Mutations in a nanobody designed against a coiled coil domain-containing protein

The binder, a 126-residue nanobody, covers a helical surface of a coiled coil domain-containing protein from Acidobacteriota, where aromatic and aliphatic side chains lie among charged and polar ones. All complexes described here are models, and the binding outcomes are predicted from them rather than measured.

Target sequence: MFEKRKAYESNLEAQLAMWKADIDVLRAKAGRAEVSAKVQYDKTIDSLERTHAEAGQRLHSLQEAGDETWESLKTGTEKAWTELRDLFHHSRGKH

Starting design: QVQLVESGGGLVQPGGSLRLSCAASGSNFDFSYFGWYRQAPGKQRELVAHISISGITNYADSVKGRFTISRDNAKNTVYLQMNSLKPEDTAVYYCNEGELQYGPFIGLGEEPYGSWGQGTQVTVSS

Modelled complex:
């Protein structure tokens, strides 16, 4: 149990780090966008940053949880990952 | 409306090399994650390589050290350089535009999301 839990959490940490690097690249690219597109890109990137921070807080809580609490927090943590992934998907196109 | 067109497949001898290309259109390429998947006859489709928006890569254990995924955002194209090919690499290779996949993918448990190309055949003769 402890070994599987640590592996799961480490994978989530790696995903957050990858997303952070991606968000930073997107912000730099948005700085070079035409004015008409820049406002929308900045709003999208702000949402990604907020959701990323929330996912980080949930991972931290998951990492500190006791075994019984861990299972109940896992679902909410996975929802946060799904929300962040979905924001990346929606930011690419509307439909 | 994302369209993905794979090319570069073919017949090659064991130990040989191929470079696959995936031309993407209809997507915001800069905001997109890409992956190469493969499916051998009678087997499930499996992840081969994945590349993030910032260029961070992830590989299946079976191809590490032999395959390299890369992206050229100026050309809206993703590549898979395949070296030291083995008969076990024989499959249809698909490009996917969708979600980030990392490591052994312990996490979310969802099917790969996003758009798929029609595939390109790679055959490594024994």

Residues are numbered sequentially along each chain, without antibody conventions. Mutations are always in the binder, in its three binding loops, CDR1 to CDR3. The starting design has no reliable placement on the target, so its contacts cannot be assigned.

1. Swapping in F31Q+I53N+E110R is predicted to leave the nanobody a weaker binder than the starting design. Polar amides replace hydrophobic side chains in CDR1 and CDR2, and a CDR3 charge is reversed. The loss of nonpolar surface may matter, but neither design is placed reliably enough to tell.

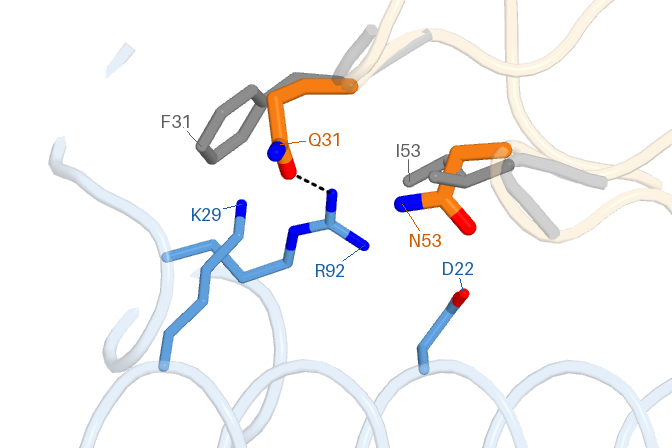
F31Q+I53N, with the old binder laid onto the new pose, old side chains in gray, new ones in orange, and target Asp22, Lys29 and Arg92 in blue. Here and below, any dashes link polar atoms that lie close in one sampled model; the discussion ignores those that don't recur across predictions.

2. After I53W+S54L, the binder is expected to hold the target more loosely than the starting design does. Both mutations enlarge CDR2 side chains, and the second removes a hydroxyl. Crowding is possible, although the binding geometry remains uncertain.

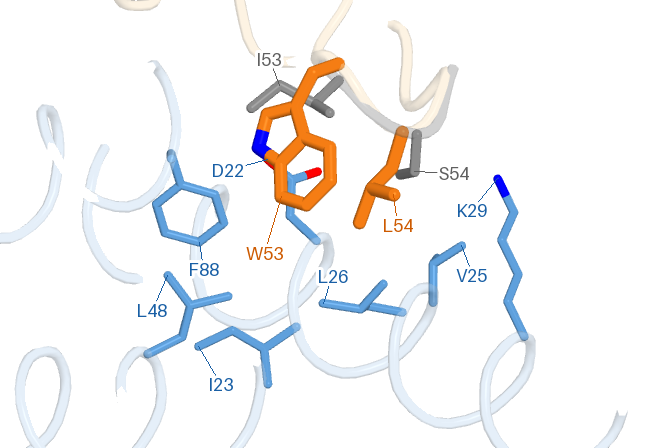
I53W+S54L with target Asp22, Val25, Leu26 and Phe88, the old binder laid onto the new pose.

3. In the N28V+Y113V variant, predicted recognition of the target is about equal to that of the starting design. Val28 in CDR1 rests against target His95, while Val113 in CDR3 only grazes target His89. These contacts bring no clear advantage, and the mutations are not kept.

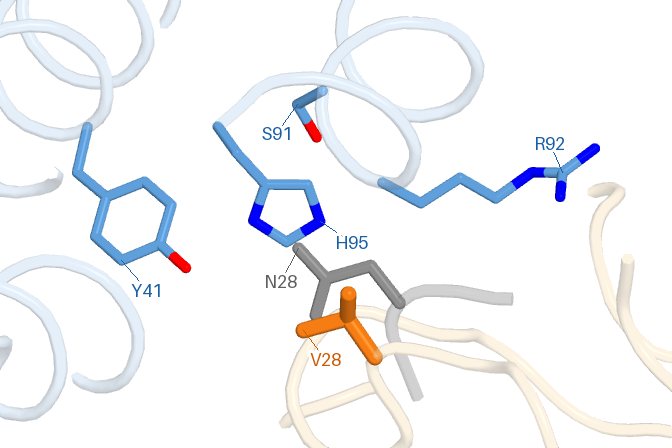
N28V with target Tyr41, Ser91, Arg92 and His95.

4. Introducing S32N+G107S+Y113L is predicted to give about as good a binder as the starting design. CDR1 gains an amide, while CDR3 loses a flexible glycine and trades an aromatic ring for an aliphatic side chain. No dependable arrangement on the target emerges, and the variant is set aside.

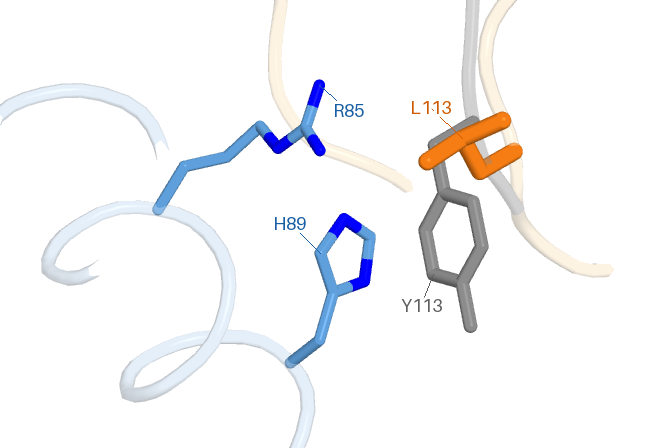
Y113L with target Arg85 and His89.

5. With E97V+Y102V, the modelled hold on the target is looser than that of the starting design. Valines replace a carboxylate and a phenol in CDR3, removing two side chains able to form hydrogen bonds. The complex is too uncertain to show whether either loss is responsible.

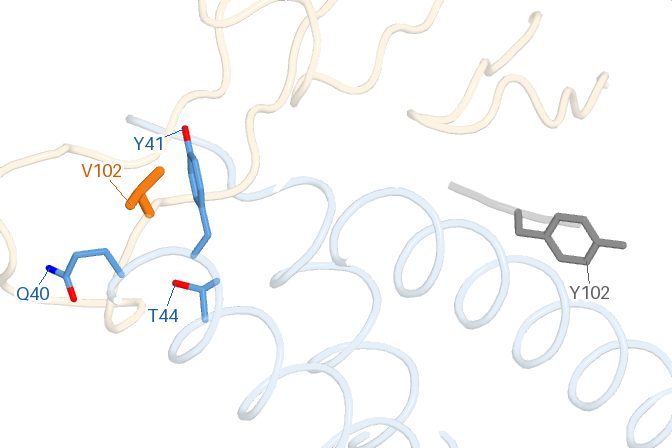
Y102V with target Gln40, Tyr41 and Thr44, the old binder superimposed on the new pose.

6. In the S54T+Y113N variant, computed recognition is poorer than in the starting design. Threonine adds a methyl branch in CDR2, and asparagine replaces a large CDR3 ring with a short polar group. There are no trustworthy contacts to explain the decline.

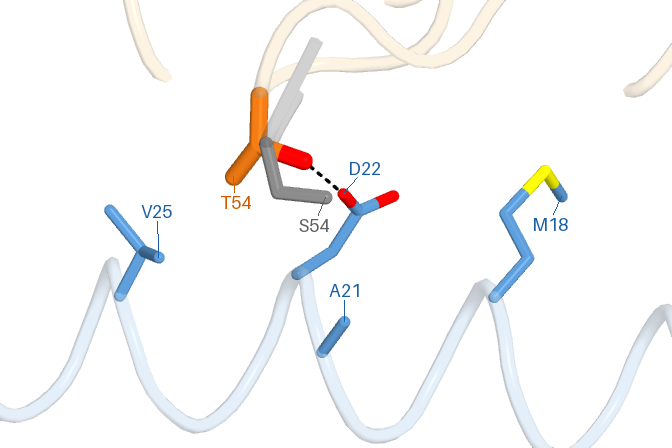
S54T with target Met18, Ala21, Asp22 and Val25.

7. Swapping in S54V+I106S is expected to weaken binding relative to the starting design. Position 54 again receives a branched side chain, now without a hydroxyl, and CDR3 loses a hydrophobic one. The binder's position stays unresolved, and the two effects cannot be separated.

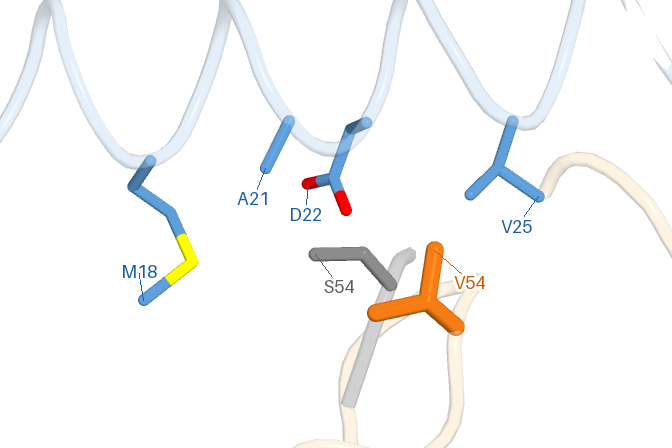
S54V with target Met18, Ala21, Asp22 and Val25.

8. After F31L+I53R+L108I, the binder is predicted to grip the target less tightly than the starting design does. The CDR1 and CDR3 mutations preserve hydrophobic character, whereas Arg53 puts a long, charged side chain in CDR2. That is the largest chemical change, but without a settled pose or a single mutant it cannot be assigned the blame.

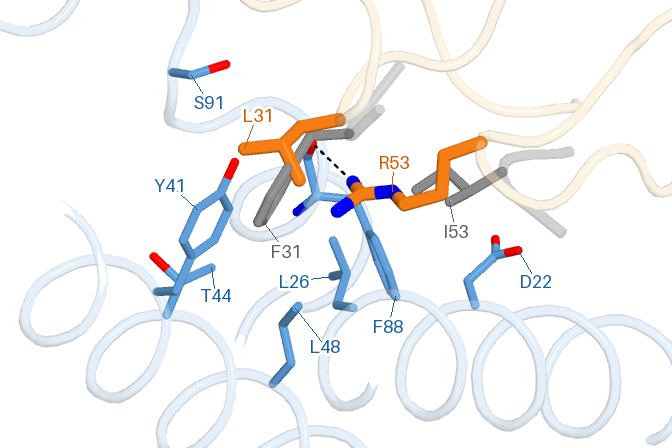
F31L+I53R with target Asp22, Leu26, Tyr41, Thr44 and Phe88.

9. In the D30E+I53L+S54R variant, predicted recognition falls below that of the starting design. The CDR1 acid lengthens, the branch of residue 53 shifts, and a bulky cation replaces Ser54. Contacts again cannot be assigned, although every variant that enlarges residue 54 has so far fared worse.

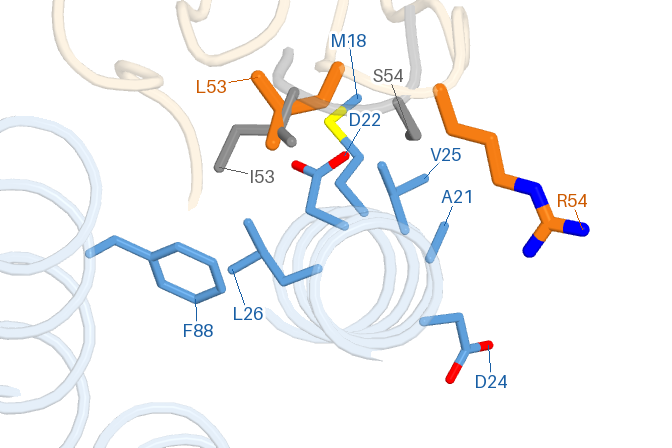
I53L+S54R with target Met18, Asp22, Asp24, Val25 and Leu26.

10. Introducing Y33N+E110Q leaves predicted binding about level with the starting design. Asn33 in CDR1 makes only glancing contact with target Asp22 and Arg92, as does Gln110 in CDR3 with target Arg85. Such marginal contacts probably contribute little, and neither mutation is retained.

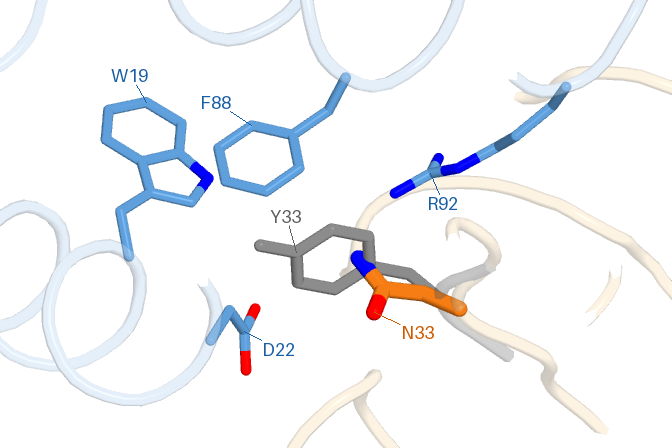
Y33N with target Trp19, Asp22, Phe88 and Arg92.

11. After N28A+E97Q+L108K, the binder is expected to hold on about as tightly as the starting design does. CDR1 loses an amide, and CDR3 becomes more positive by losing an acid and gaining a lysine. None of the new residues touches the target consistently, and the variant is not carried forward.

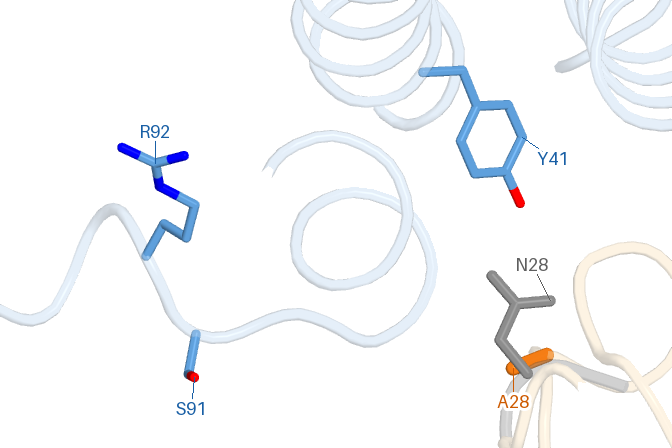
N28A with target Tyr41, Ser91 and Arg92.

12. In the S52N+I53A+S54L variant, modelled recognition is poorer than in the starting design, which remains the best design so far. Bulk moves from CDR2 position 53 to its two neighbours. The result resembles those of the earlier CDR2 variants, but no reliable geometry is available to explain it.

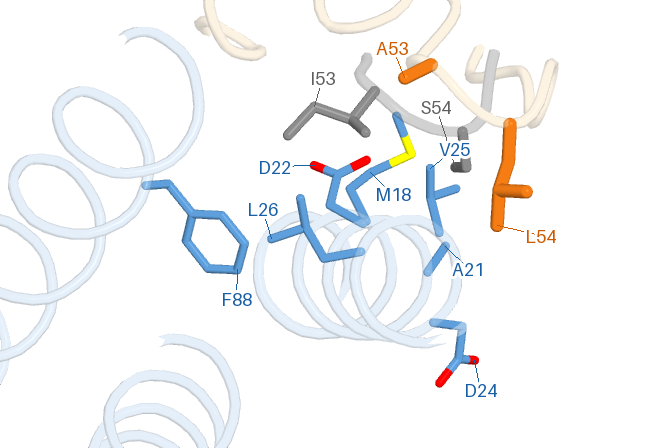
I53A+S54L with target Met18, Ala21, Asp22, Val25 and Leu26.

13. Swapping in N28I+F31L is predicted to make the nanobody a far stronger binder than the starting design. CDR1, previously without a defined site, now sits against the target. Ile28 packs against target Ala37, Gln40 and Tyr41. Leu31 meets target Leu26, Gln40 and Tyr41 and forms a backbone hydrogen bond with target Arg92. The two aliphatic side chains plausibly anchor the loop by covering a shared, largely nonpolar patch. Neither can be credited alone, and F31L also appears, with other partners, in the poorer variant 8. Both mutations are carried forward.

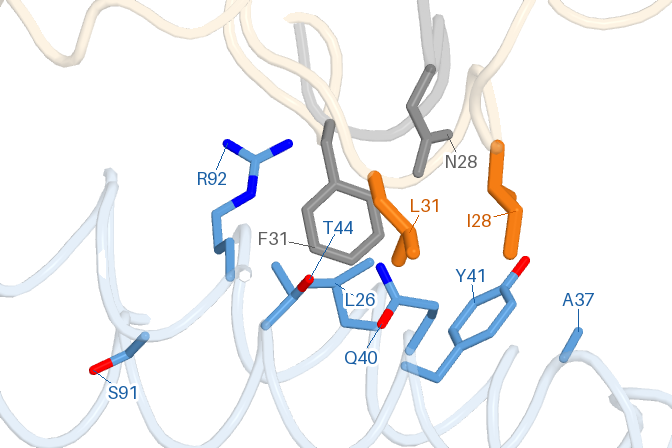
N28I+F31L with target Leu26, Ala37, Gln40, Tyr41 and Arg92.

14. After E99D+I106L+Y113L, the binder is predicted to hold the target more tightly than variant 13 does. All three positions lie in CDR3. Ile106 has no persistent contact, whereas Leu106 lies against target Tyr8, Leu12 and Gln15. The shorter Asp99 loses the salt bridge that Glu99 makes with target Arg85 and only brushes that residue. Leu113 keeps the tyrosine's contacts with target Arg85 and His89 but gives up its packing and hydrogen bond with Asp86. Elsewhere, binder Ile53 and Leu100 gain backbone hydrogen bonds to target Asp22 and Trp19, respectively, and Leu100 reaches target Trp81. Binder Gly98 loses a backbone hydrogen bond to target His89, and binder Pro104 leaves target Leu12. The new packing and backbone bonds may outweigh these losses. This becomes the best design so far.

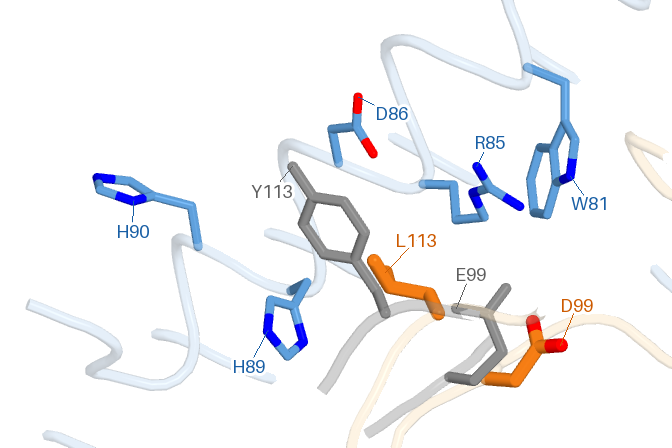
E99D+Y113L with target Trp81, Arg85, Asp86 and His89.

15. In the S54A+Q101L+E110G variant, predicted recognition is improved over variant 14. In CDR2, Ala54 loses the serine's side-chain hydrogen bond to target Asp22 but keeps the backbone bond and the packing against Ala21, Asp22 and Val25, suggesting that small size matters more than the hydroxyl. In CDR3, Leu101 gives up the glutamine's hydrogen bond to target Trp81, stays against that ring and also contacts target Arg85, whose aliphatic stem may suit a leucine. Residue 110 has no lasting contact in either form. Binder Asp99 now packs and forms a salt bridge with Arg85, and binder Phe105 reaches target Ala14. Binder Leu100, Tyr102 and Leu113 lose packing against target Trp81, Gln15 and Arg85, respectively. All three mutations are kept, although their individual contributions are unknown.

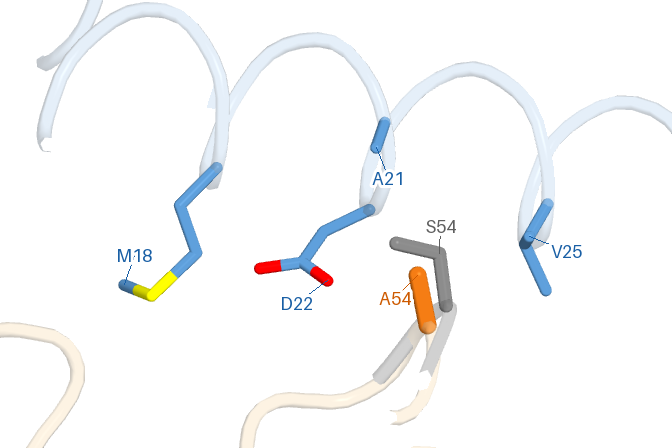
S54A with target Met18, Ala21, Asp22 and Val25.

16. Introducing L100V+L106P+L113Y is predicted to give a weaker binder than variant 15. In CDR3, the shorter Val100 retains packing against target Trp19 and Phe88 but loses Thr51, Arg85 and the backbone hydrogen bond to Trp19. Leu106 contacts target Leu12, Gln15 and Trp81 and makes a backbone hydrogen bond to Tyr8; proline, which restricts the backbone and lacks an amide hydrogen, merely skims target Lys74 and Glu78. Tyr113 keeps target His89 and exchanges Asp86 for Arg85. Binder Tyr102 gains packing against target Gln15 and Met18, and binder Phe105 trades target Ala14 for Tyr8. The losses at 100 and 106 are the likeliest cause of the decline, though neither is tested alone, and the mutations are dropped.

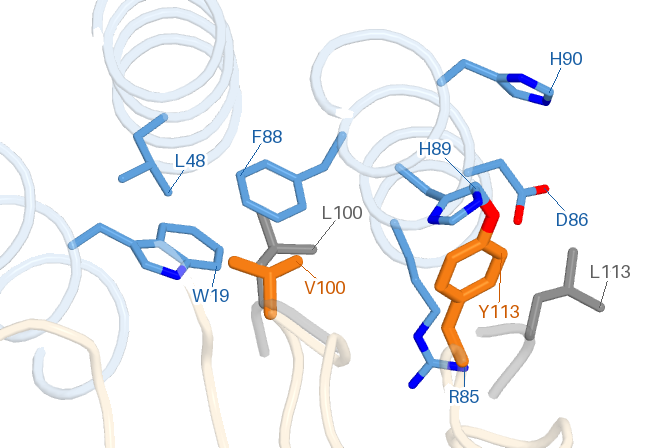
L100V+L113Y with target Trp19, Arg85, Asp86, Phe88 and His89.

The best design overall is variant 15, which carries N28I+F31L+S54A+E99D+Q101L+I106L+E110G+Y113L. It has a confidently modelled interface and is predicted to bind far better than the starting design.

Final design: QVQLVESGGGLVQPGGSLRLSCAASGSIFDLSYFGWYRQAPGKQRELVAHISIAGITNYADSVKGRFTISRDNAKNTVYLQMNSLKPEDTAVYYCNEGDLLYGPFLGLGGEPLGSWGQGTQVTVSS

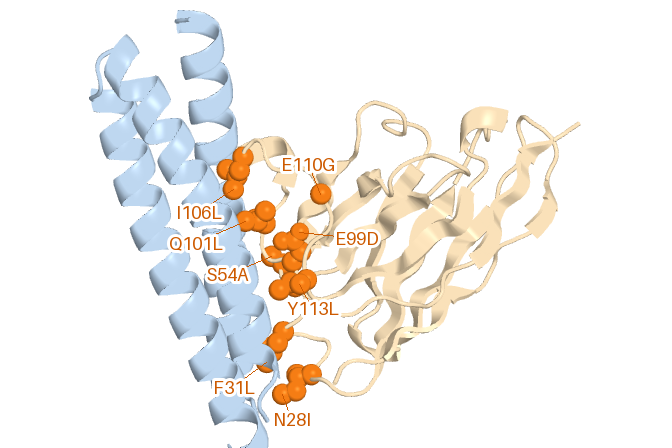
The whole final complex, with the target in pale blue, the binder in pale orange and the side chains that differ from the start as orange spheres.

The predictions favor a binder that lays hydrophobic side chains from all three loops along the target helices. In CDR1, aliphatic Ile28 and Leu31 cover the patch around target Leu26, Ala37, Gln40 and Tyr41, and together they bring the largest gain. In CDR2, Ile53 and a small residue at 54 fit around target Asp22, to which both make backbone hydrogen bonds. In CDR3, leucines at 100, 101, 106 and 113 cover target Leu12, Trp19, Trp81, Phe88 and His89. Polar contacts complete the interface: binder Asp30, Glu97 and Asp99 pair with target Lys29, Arg92 and Arg85, respectively, while binder Tyr33 and Ser52 hydrogen-bond to target Asp22.

Because every variant combines mutations, preferences at single positions remain inferences. With that caution, the predictions favor keeping the aliphatic CDR1 pair, and they disfavor replacing Ile53, enlarging residue 54 beyond serine, or shortening Leu100 while placing proline at 106.